The target was the 4Fe-4S dicluster domain-containing protein of Ignisphaera aggregans.

Target sequence: MVKKIFIDIAKCIGCHACEIACEETHGKSYISVYEVTDFLTIPLKCMHCEKAPCIRVCPTRAMRRADGIVVVDDARCIGCTSCISVCPFGAPELNMKGIIEKCDQCRMRTMKGLLPACVAVCPTGALVFMEEEEFTKLRRLNVVKELSEKLVAYQ

Starting minibinder sequence: QIRRLKRKIELLEAVLAYAERMYDEYPDDEEKNDYYRLTIIAATRTIKRLKIKLAKAELEEALHN

Computed backbone of the complex, before any changes:
Amino acid sequence: MVKKIFIDIAKCIGCHACEIACEETHGKSYISVYEVTDFLTIPLKCMHCEKAPCIRVCPTRAMRRADGIVVVDDARCIGCTSCISVCPFGAPELNMKGIIEKCDQCRMRTMKGLLPACVAVCPTGALVFMEEEEFTKLRRLNVVKELSEKLVAYQ
Amino acid sequence: QIRRLKRKIELLEAVLAYAERMYDEYPDDEEKNDYYRLTIIAATRTIKRLKIKLAKAELEEALHN
Repeated sequence: MVKKIFIDIAKCIGCHACEIACEETHGKSYISVYEVTDFLTIPLKCMHCEKAPCIRVCPTRAMRRADGIVVVDDARCIGCTSCISVCPFGAPELNMKGIIEKCDQCRMRTMKGLLPACVAVCPTGALVFMEEEEFTKLRRLNVVKELSEKLVAYQ
Repeated sequence: QIRRLKRKIELLEAVLAYAERMYDEYPDDEEKNDYYRLTIIAATRTIKRLKIKLAKAELEEALHN
């Protein structure tokens, strides 16, 4: 089972530390944090989708899956930007060389047994690196905890 | 808004203090040092940005009082 970066939006405090860590690691940030309201902050990044529309629309197959993550083959990319148009998270972007780039799930760090940079610096655990089944269980426990606190507050 | 910013800064200052302590205690552990170094960089820059935002919010509140 492959570990992925998951986002528990309810825990995000909008501190932007993940952007700084990603920039420090890659020279550019491939995660973006949007403070929509004082109570809603949304981190956006490539989610390495199982049914990746960016792979399906890529005319040269530069966008492909390797080791459970979606990667860009620079040599095949023609810079057509079709992947940008179809991504539901707005994750791919065109670099100065006309090549698509995006989050690679910190592959070089994780191959060494390190956490992805954005996960490592997240102060609340809004970003986590785990198997999907583990994240589902964690999310359910957090929902139960939050509902219990609300019910106790109302008696 | 000002209360929320103060709470964010307080949390991150605690995170930074812990990371700095742990970095000093394990000078030869490259994996731990990489983790804490990255945390120090990210927390330091984030705290600076939040303190500027807090100062701006406090000024705006004072001007509308």

Every structure and binding outcome described here was predicted by computation, and none was measured.

## Variant 1: L11Q and L38W

Binder Leu11, in the first helix, rested on target Pro123, while Leu38, in the second, lay against target Ala21, Glu24, Ala117 and Val121. What L11Q and L38W did, in essence, was leave predicted binding about as it was, and neither was kept. Gln11 only grazed target Ile13, and Trp38 met target Ile20, Ala21 and Glu24. The binder shifted, perhaps to accommodate the indole ring, and new first-helix contacts may have offset the loss of its salt bridges to target Arg109 and Glu24.

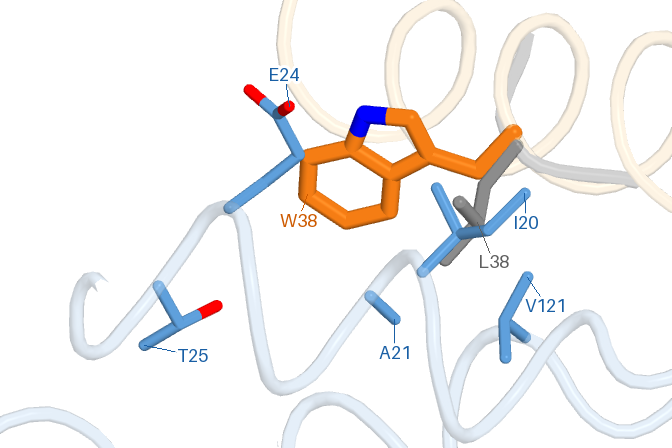
L38W near target Ile20, Ala21 and Glu24, with the old binder laid onto the new pose, the old side chain gray, the new one orange and target residues blue. Here and below, any dashes link polar atoms that lie close in one sampled model; the text goes by what most predictions agree on, which may be fewer bonds.

## Variant 2: A42M and R49I

In the second helix, binder Ala42 sat against target Ala17, Ile20 and Val121, and Arg49 also touched Ile20. With A42M and R49I, the binder ended up binding far worse in the prediction. No reliable placement emerged. Methionine may have overfilled the space around the alanine methyl group, although the loss of arginine could also have mattered.

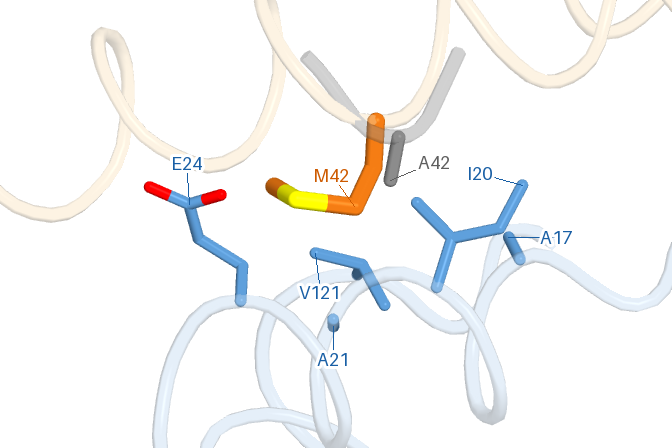
A42M beside target Ala17, Ile20 and Val121.

## Variant 3: E31D and A42I

E31D shortened a second-helix side chain that touched target Leu114, and A42I enlarged the alanine facing target Ala17, Ile20 and Val121. When both were put into the binder, predicted affinity fell sharply. The complex could not be modelled with confidence. Isoleucine branches close to the backbone and would plausibly have hindered a close approach of the helix.

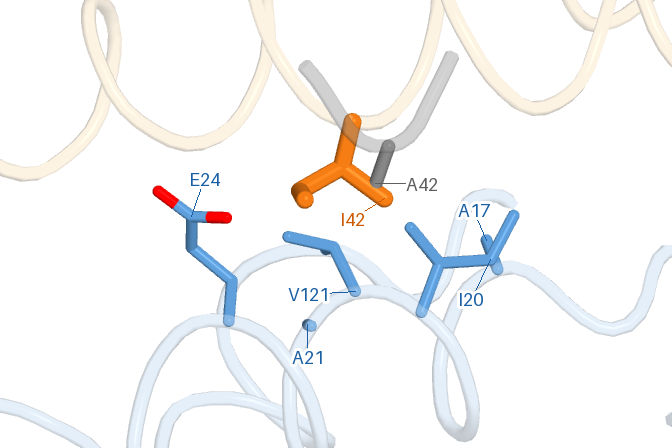
A42I among target Ala17, Ile20 and Val121.

## Variant 4: K8S and L12A

Binder Lys8 lay along target Ile13 and hydrogen-bonded to its backbone, while Leu12 contacted target Pro123. Taken together, K8S and L12A appeared to disfavor predicted binding strongly. The binder's position became uncertain, possibly because the two short side chains left the first helix with too little reach toward these target loops.

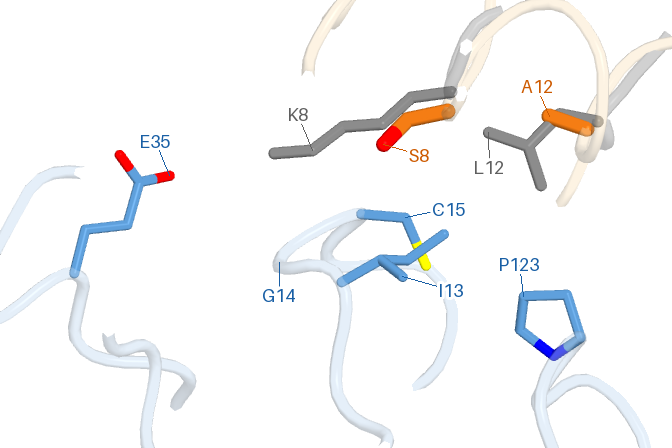
K8S and L12A near target Ile13, Cys15 and Pro123.

## Variant 5: L38F and A42L

L38F and A42L enlarged binder residues one helical turn apart, which had shared target Val121 and touched Ala21 and Ala17, respectively. According to the calculations, the pair appeared to compromise binding severely. No dependable pose was found. Both replacements were hydrophobic, so the likelier difficulty was size or shape.

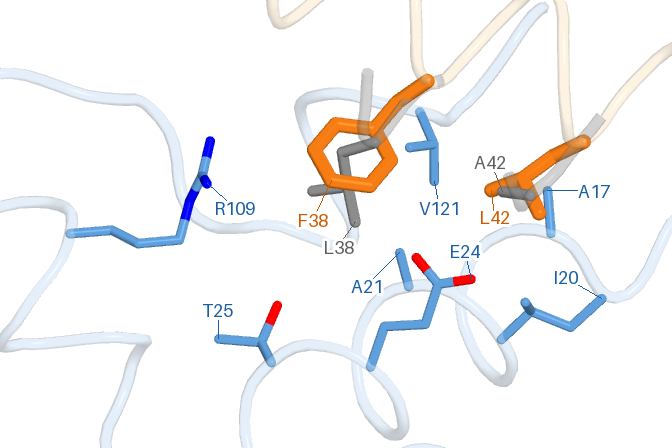
L38F and A42L facing target Ala17, Ile20, Ala21 and Val121.

## Variant 6: I41N and A42M

Binder Ile41 leaned on target Glu24, next to the contact of Ala42 with the target's nonpolar patch. Introduced into the current lead, still the starting design, I41N and A42M produced a large loss in predicted binding. The arrangement was again unresolved. Methionine had now failed alongside two different mutations, which cast suspicion on position 42 without isolating it.

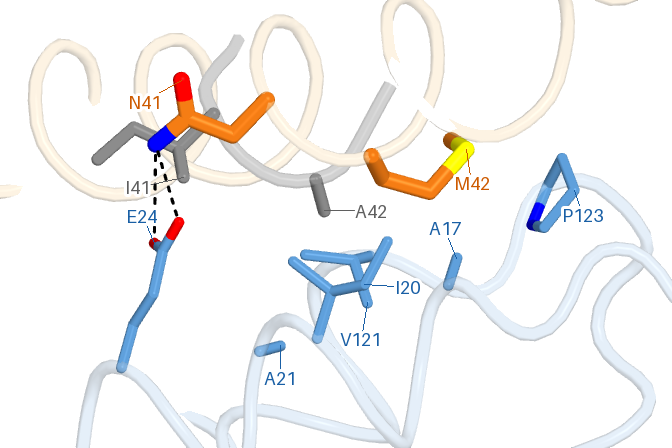
I41N and A42M near target Ile20, Glu24 and Val121.

## Variant 7: Q1T and R49H

Gln1, at the binder's amino terminus, brushed target Asp38, and Arg49 lay on target Ile20. What Q1T and R49H did was reduce predicted binding. Thr1 kept the same marginal contact, whereas His49 made no consistent contact at all. Histidine probably lacked the reach of arginine, whose long aliphatic stem can cover a nonpolar surface.

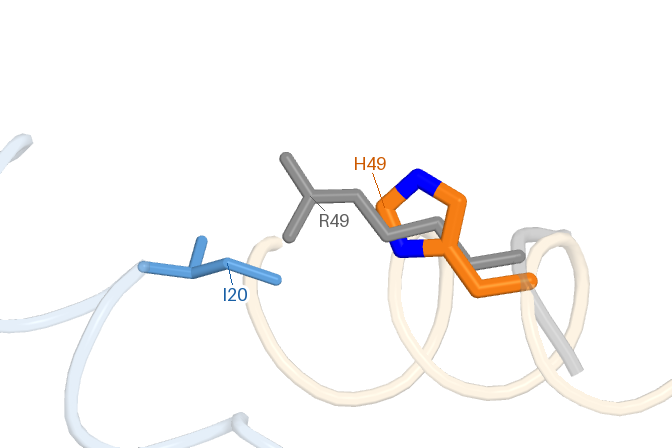
R49H next to target Ile20.

## Variant 8: R4F and A42W

Binder Arg4, early in the first helix, touched target Phe39, and Ala42 faced target Ala17, Ile20 and Val121. With R4F and A42W, the binder ended up with much weaker predicted binding. It had no well-defined position. Phenylalanine could in principle have paired with the target's aromatic ring, so crowding by tryptophan seemed the more plausible cause.

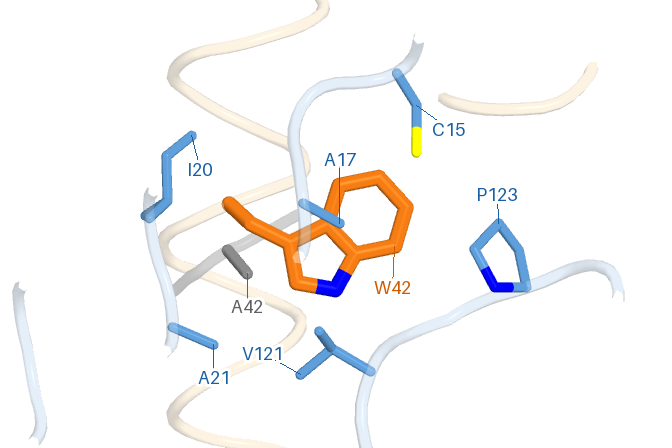
A42W beside target Ala17, Ile20 and Val121.

## Variant 9: L11N and L38A

These mutations removed the binder leucine on target Pro123 and the one spanning target Ala21, Glu24, Ala117 and Val121. When L11N and L38A were put into the binder, computed affinity dropped steeply. Asn11 had no persistent partner, and Ala38 touched only target Ile20. The binder moved, losing its salt bridge to target Arg109 and its hydrogen bond to the Ile13 backbone. Despite some new first-helix contacts, too little nonpolar bulk may have remained to seat it.

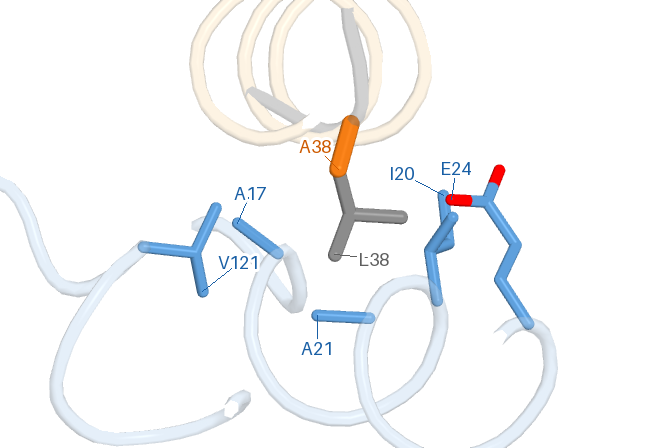
L38A near target Ile20, Ala21 and Val121, with the old binder laid onto the new pose.

## Variant 10: E31D and A42L

E31D again shortened the binder residue on target Leu114, now with A42L opposite target Ala17, Ile20 and Val121. Taken as a pair, they appeared to disfavor binding heavily in the model. No trustworthy complex resulted. Leucine lacks the near-backbone branch of isoleucine, suggesting that volume itself was the obstacle, although E31D accompanied both.

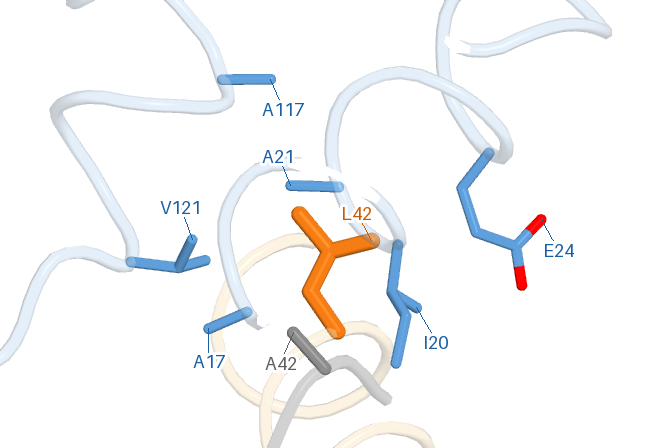
A42L among target Ala17, Ile20 and Val121.

## Variant 11: L12K and D34E

Binder Leu12 contacted target Pro123, and Asp34, in the second helix, formed a salt bridge with target Arg109. By the calculations, L12K and D34E appeared to compromise binding greatly. The binder could not be placed reliably. D34E preserved the charge, albeit on a longer side chain, whereas L12K brought a charge to a nonpolar contact and was arguably the harsher change.

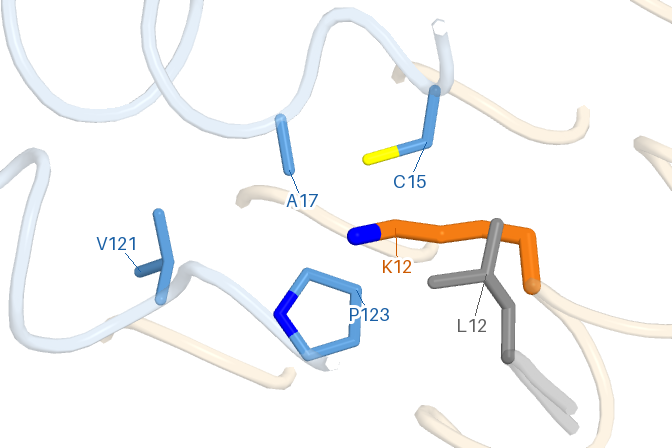
L12K near target Cys15, Val121 and Pro123.

## Variant 12: V15R and E31K

Binder Val15, in the first helix, only skimmed target Pro123, and Glu31 touched target Leu114. Introduced into the current lead, V15R and E31K produced a gain in predicted binding, and both were carried forward. Arg15 lay against Pro123 and hydrogen-bonded to the backbone of target Ala120, while Lys31 covered target Gly113 as well as Leu114. The longer side chains presumably engaged surface that had been out of reach, although binder Leu38 lost its contacts with target Ala21, Glu24 and Val121.

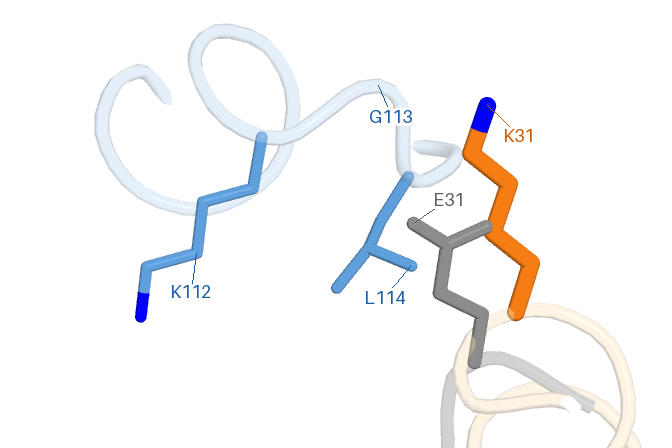
E31K beside target Lys112, Gly113 and Leu114.

## Variant 13: L12Y and R49M

In the new lead, binder Leu12 still touched target Pro123, and Arg49 now lay against target His16. What L12Y and R49M did was greatly reduce predicted binding. Tyr12 reached target Cys15, Ala17 and Pro123, Met49 stayed on His16, and binder Ala42 lost touch with target Ile20. These contacts did not explain so large a decline. A poorly solvated tyrosine hydroxyl or the missing arginine charge might have contributed.

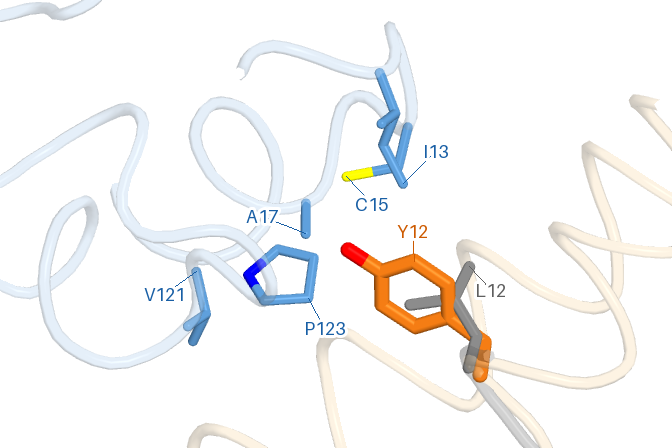
L12Y facing target Cys15, Ala17 and Pro123.

## Variant 14: R45I and R49I

Binder Arg45 covered target Ile20 and formed a salt bridge with Glu23, while Arg49, a turn further along, touched target His16. With R45I and R49I, the binder ended up binding far worse by computation. Ile45 retained Ile20 but could not pair with Glu23, and Ile49 found no lasting partner. This part of the target apparently suited side chains that combine a long nonpolar stem with a charged tip.

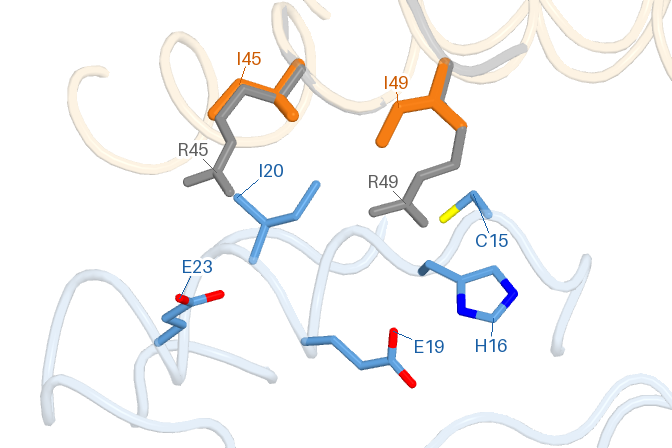
R45I and R49I near target His16, Ile20 and Glu23.

## Variant 15: L12F and E13Q

Binder Leu12 rested on target Pro123, whereas its neighbor Glu13 had no regular contact with the target. When L12F and E13Q were put into the binder, predicted affinity rose, and this variant became the current lead. Phe12 spanned target Cys15, Ala17 and Pro123, while Gln13 remained unengaged. The hydrogen bond from binder Arg15 moved to the backbone of target Val121, and binder Ala42 lost target Ala17 and Ile20.

Wider nonpolar coverage was a plausible cause, though removing a charge could also have helped. Tyrosine had made the same contacts, so its hydroxyl or the differing partner mutations presumably separated the two results.

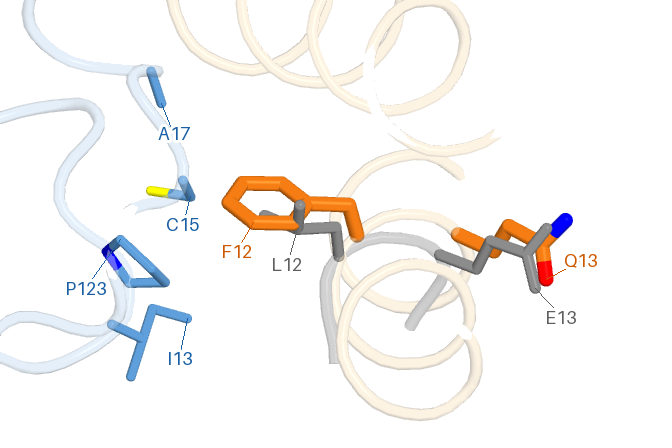
L12F and E13Q near target Cys15, Ala17 and Pro123.

## Variant 16: A42R and R49P

Binder Ala42 now touched only target Val121, and Arg49 remained on target His16. Taken together, A42R and R49P appeared highly unfavorable to predicted binding. No credible pose was obtained. Either mutation could have sufficed, since arginine brought bulk and charge to a nonpolar site and proline tends to break helices.

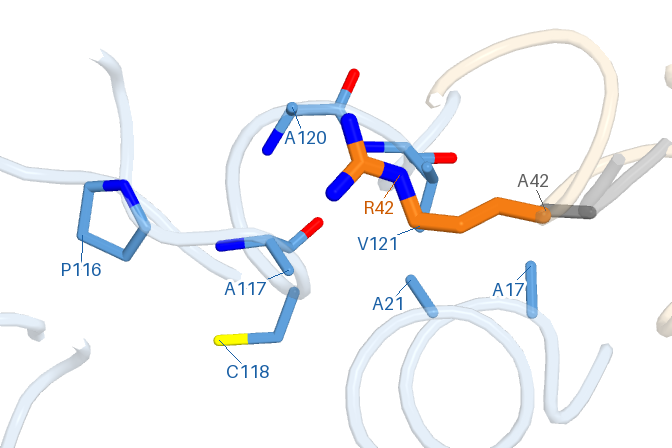
A42R near target Ala17, Ala117 and Val121, with the variant laid onto the earlier design's pose.

## Variant 17: E30Y and T46V

In the second helix, binder Glu30 lightly touched target Leu114, and Thr46 was in slight contact with target Cys15, Ala17 and Ile20. In the calculations, E30Y and T46V appeared to boost binding, and both joined the current lead. Tyr30 lay across target Lys112 and Leu114, and Val46 settled on Cys15 and Ala17. Binder Ala42 regained Ala17 as Phe12 left it, and Arg49 gained a hydrogen bond to target His16.

Valine resembles threonine in shape but carries a methyl in place of the hydroxyl, which probably suited this nonpolar spot. The tyrosine ring offered a broader surface, and the two contributions could not be separated.

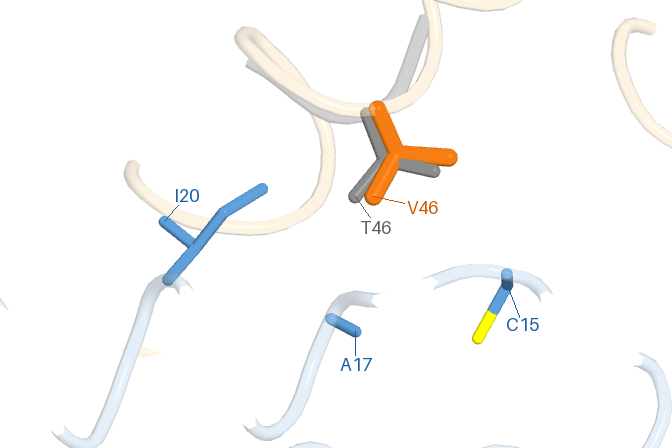
T46V beside target Cys15, Ala17 and Ile20.

## Variant 18: L11Y and L38A

Binder Leu11 now only brushed target Ile13 and Pro123, and Leu38 contacted target Ala117. Introduced into the current lead, L11Y and L38A produced a loss in predicted binding. Tyr11 engaged Pro123, but Ala38 scarcely reached target Val121. Binder Lys31 also left target Leu114, and the salt bridge from binder Arg37 to target Glu24 disappeared. As in variant 9, shrinking position 38 may have loosened the second helix.

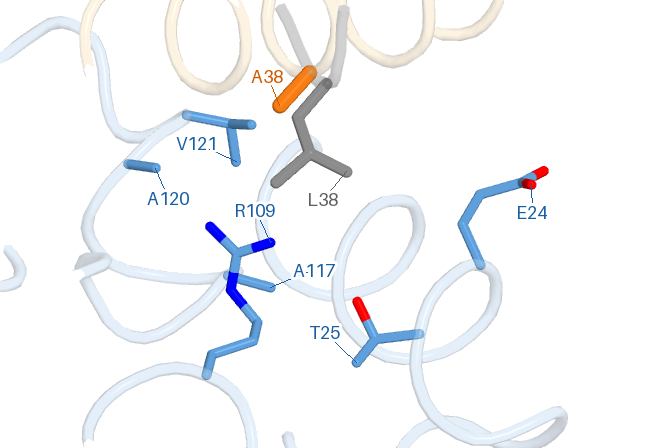
L38A near target Glu24, Ala117 and Val121.

## Variant 19: Y35H and T39I

In the second helix, binder Tyr35 lay on target Ala120, and Thr39 grazed target Ala120 and Val121. What Y35H and T39I did was leave predicted binding roughly unchanged, and the lead was retained. His35 kept Ala120, Ile39 engaged Val121, and binder Ala42 recovered target Ile20. Either both positions were tolerant, or the added nonpolar contact balanced a cost of the smaller ring.

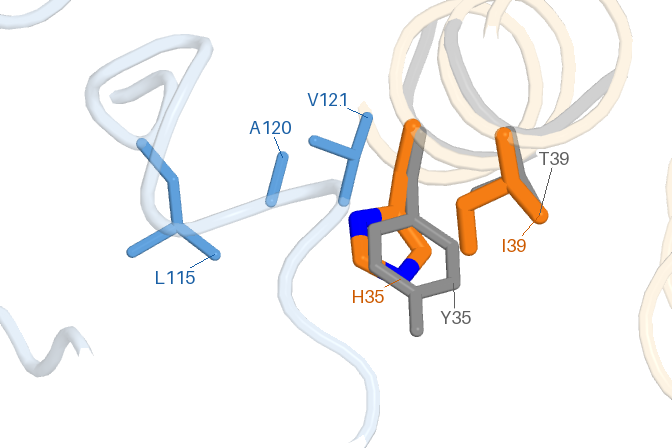
Y35H and T39I beside target Ala120 and Val121.

## The resulting design

The best design was variant 17, which carried L12F, E13Q, V15R, E30Y, E31K and T46V. It was predicted to bind far better than the starting design, with a confidently modelled interface.

Final sequence: QIRRLKRKIELFQARLAYAERMYDEYPDDYKKNDYYRLTIIAATRVIKRLKIKLAKAELEEALHN

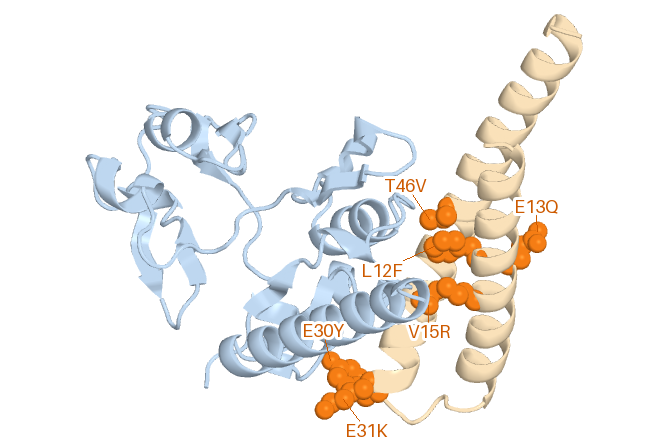
The whole final complex, with the target pale blue, the binder pale orange and the side chains that differ from the start shown as orange spheres.

## What the predictions favored

The predictions favored a nonpolar center graded in size. On the binder, this meant alanine at position 42 against target Ala17 and Val121, valine at 46 against Cys15 and Ala17, leucine at 38 against Ala117, and phenylalanine at 12 against Cys15 and Pro123. Binder Tyr35 and Ile41 flanked this center, on target Ala120 and Glu24. Long or aromatic side chains suited the margins, with binder Arg15 on target Pro123, and Tyr30 and Lys31 on the target loop around Leu114.

Polar contacts surrounded the center. Binder Arg4, Arg37, Arg45 and Lys53 paired with target Asp38, Glu24, Glu23 and Glu35, respectively, and binder Asp34 with target Arg109, although Arg37 also lay near that like-charged arginine. Binder Lys8 hydrogen-bonded to the backbone of target Ile13, and Arg49 to target His16.

Because mutations always came in pairs, preferences at single positions remained inferences. The clearest was to avoid enlarging binder Ala42, since every variant that did so lost a dependable pose. The predictions also argued against shrinking Leu38, placing alanine, lysine or possibly tyrosine at position 12, and giving up the long, basic side chains at positions 8, 45 and 49.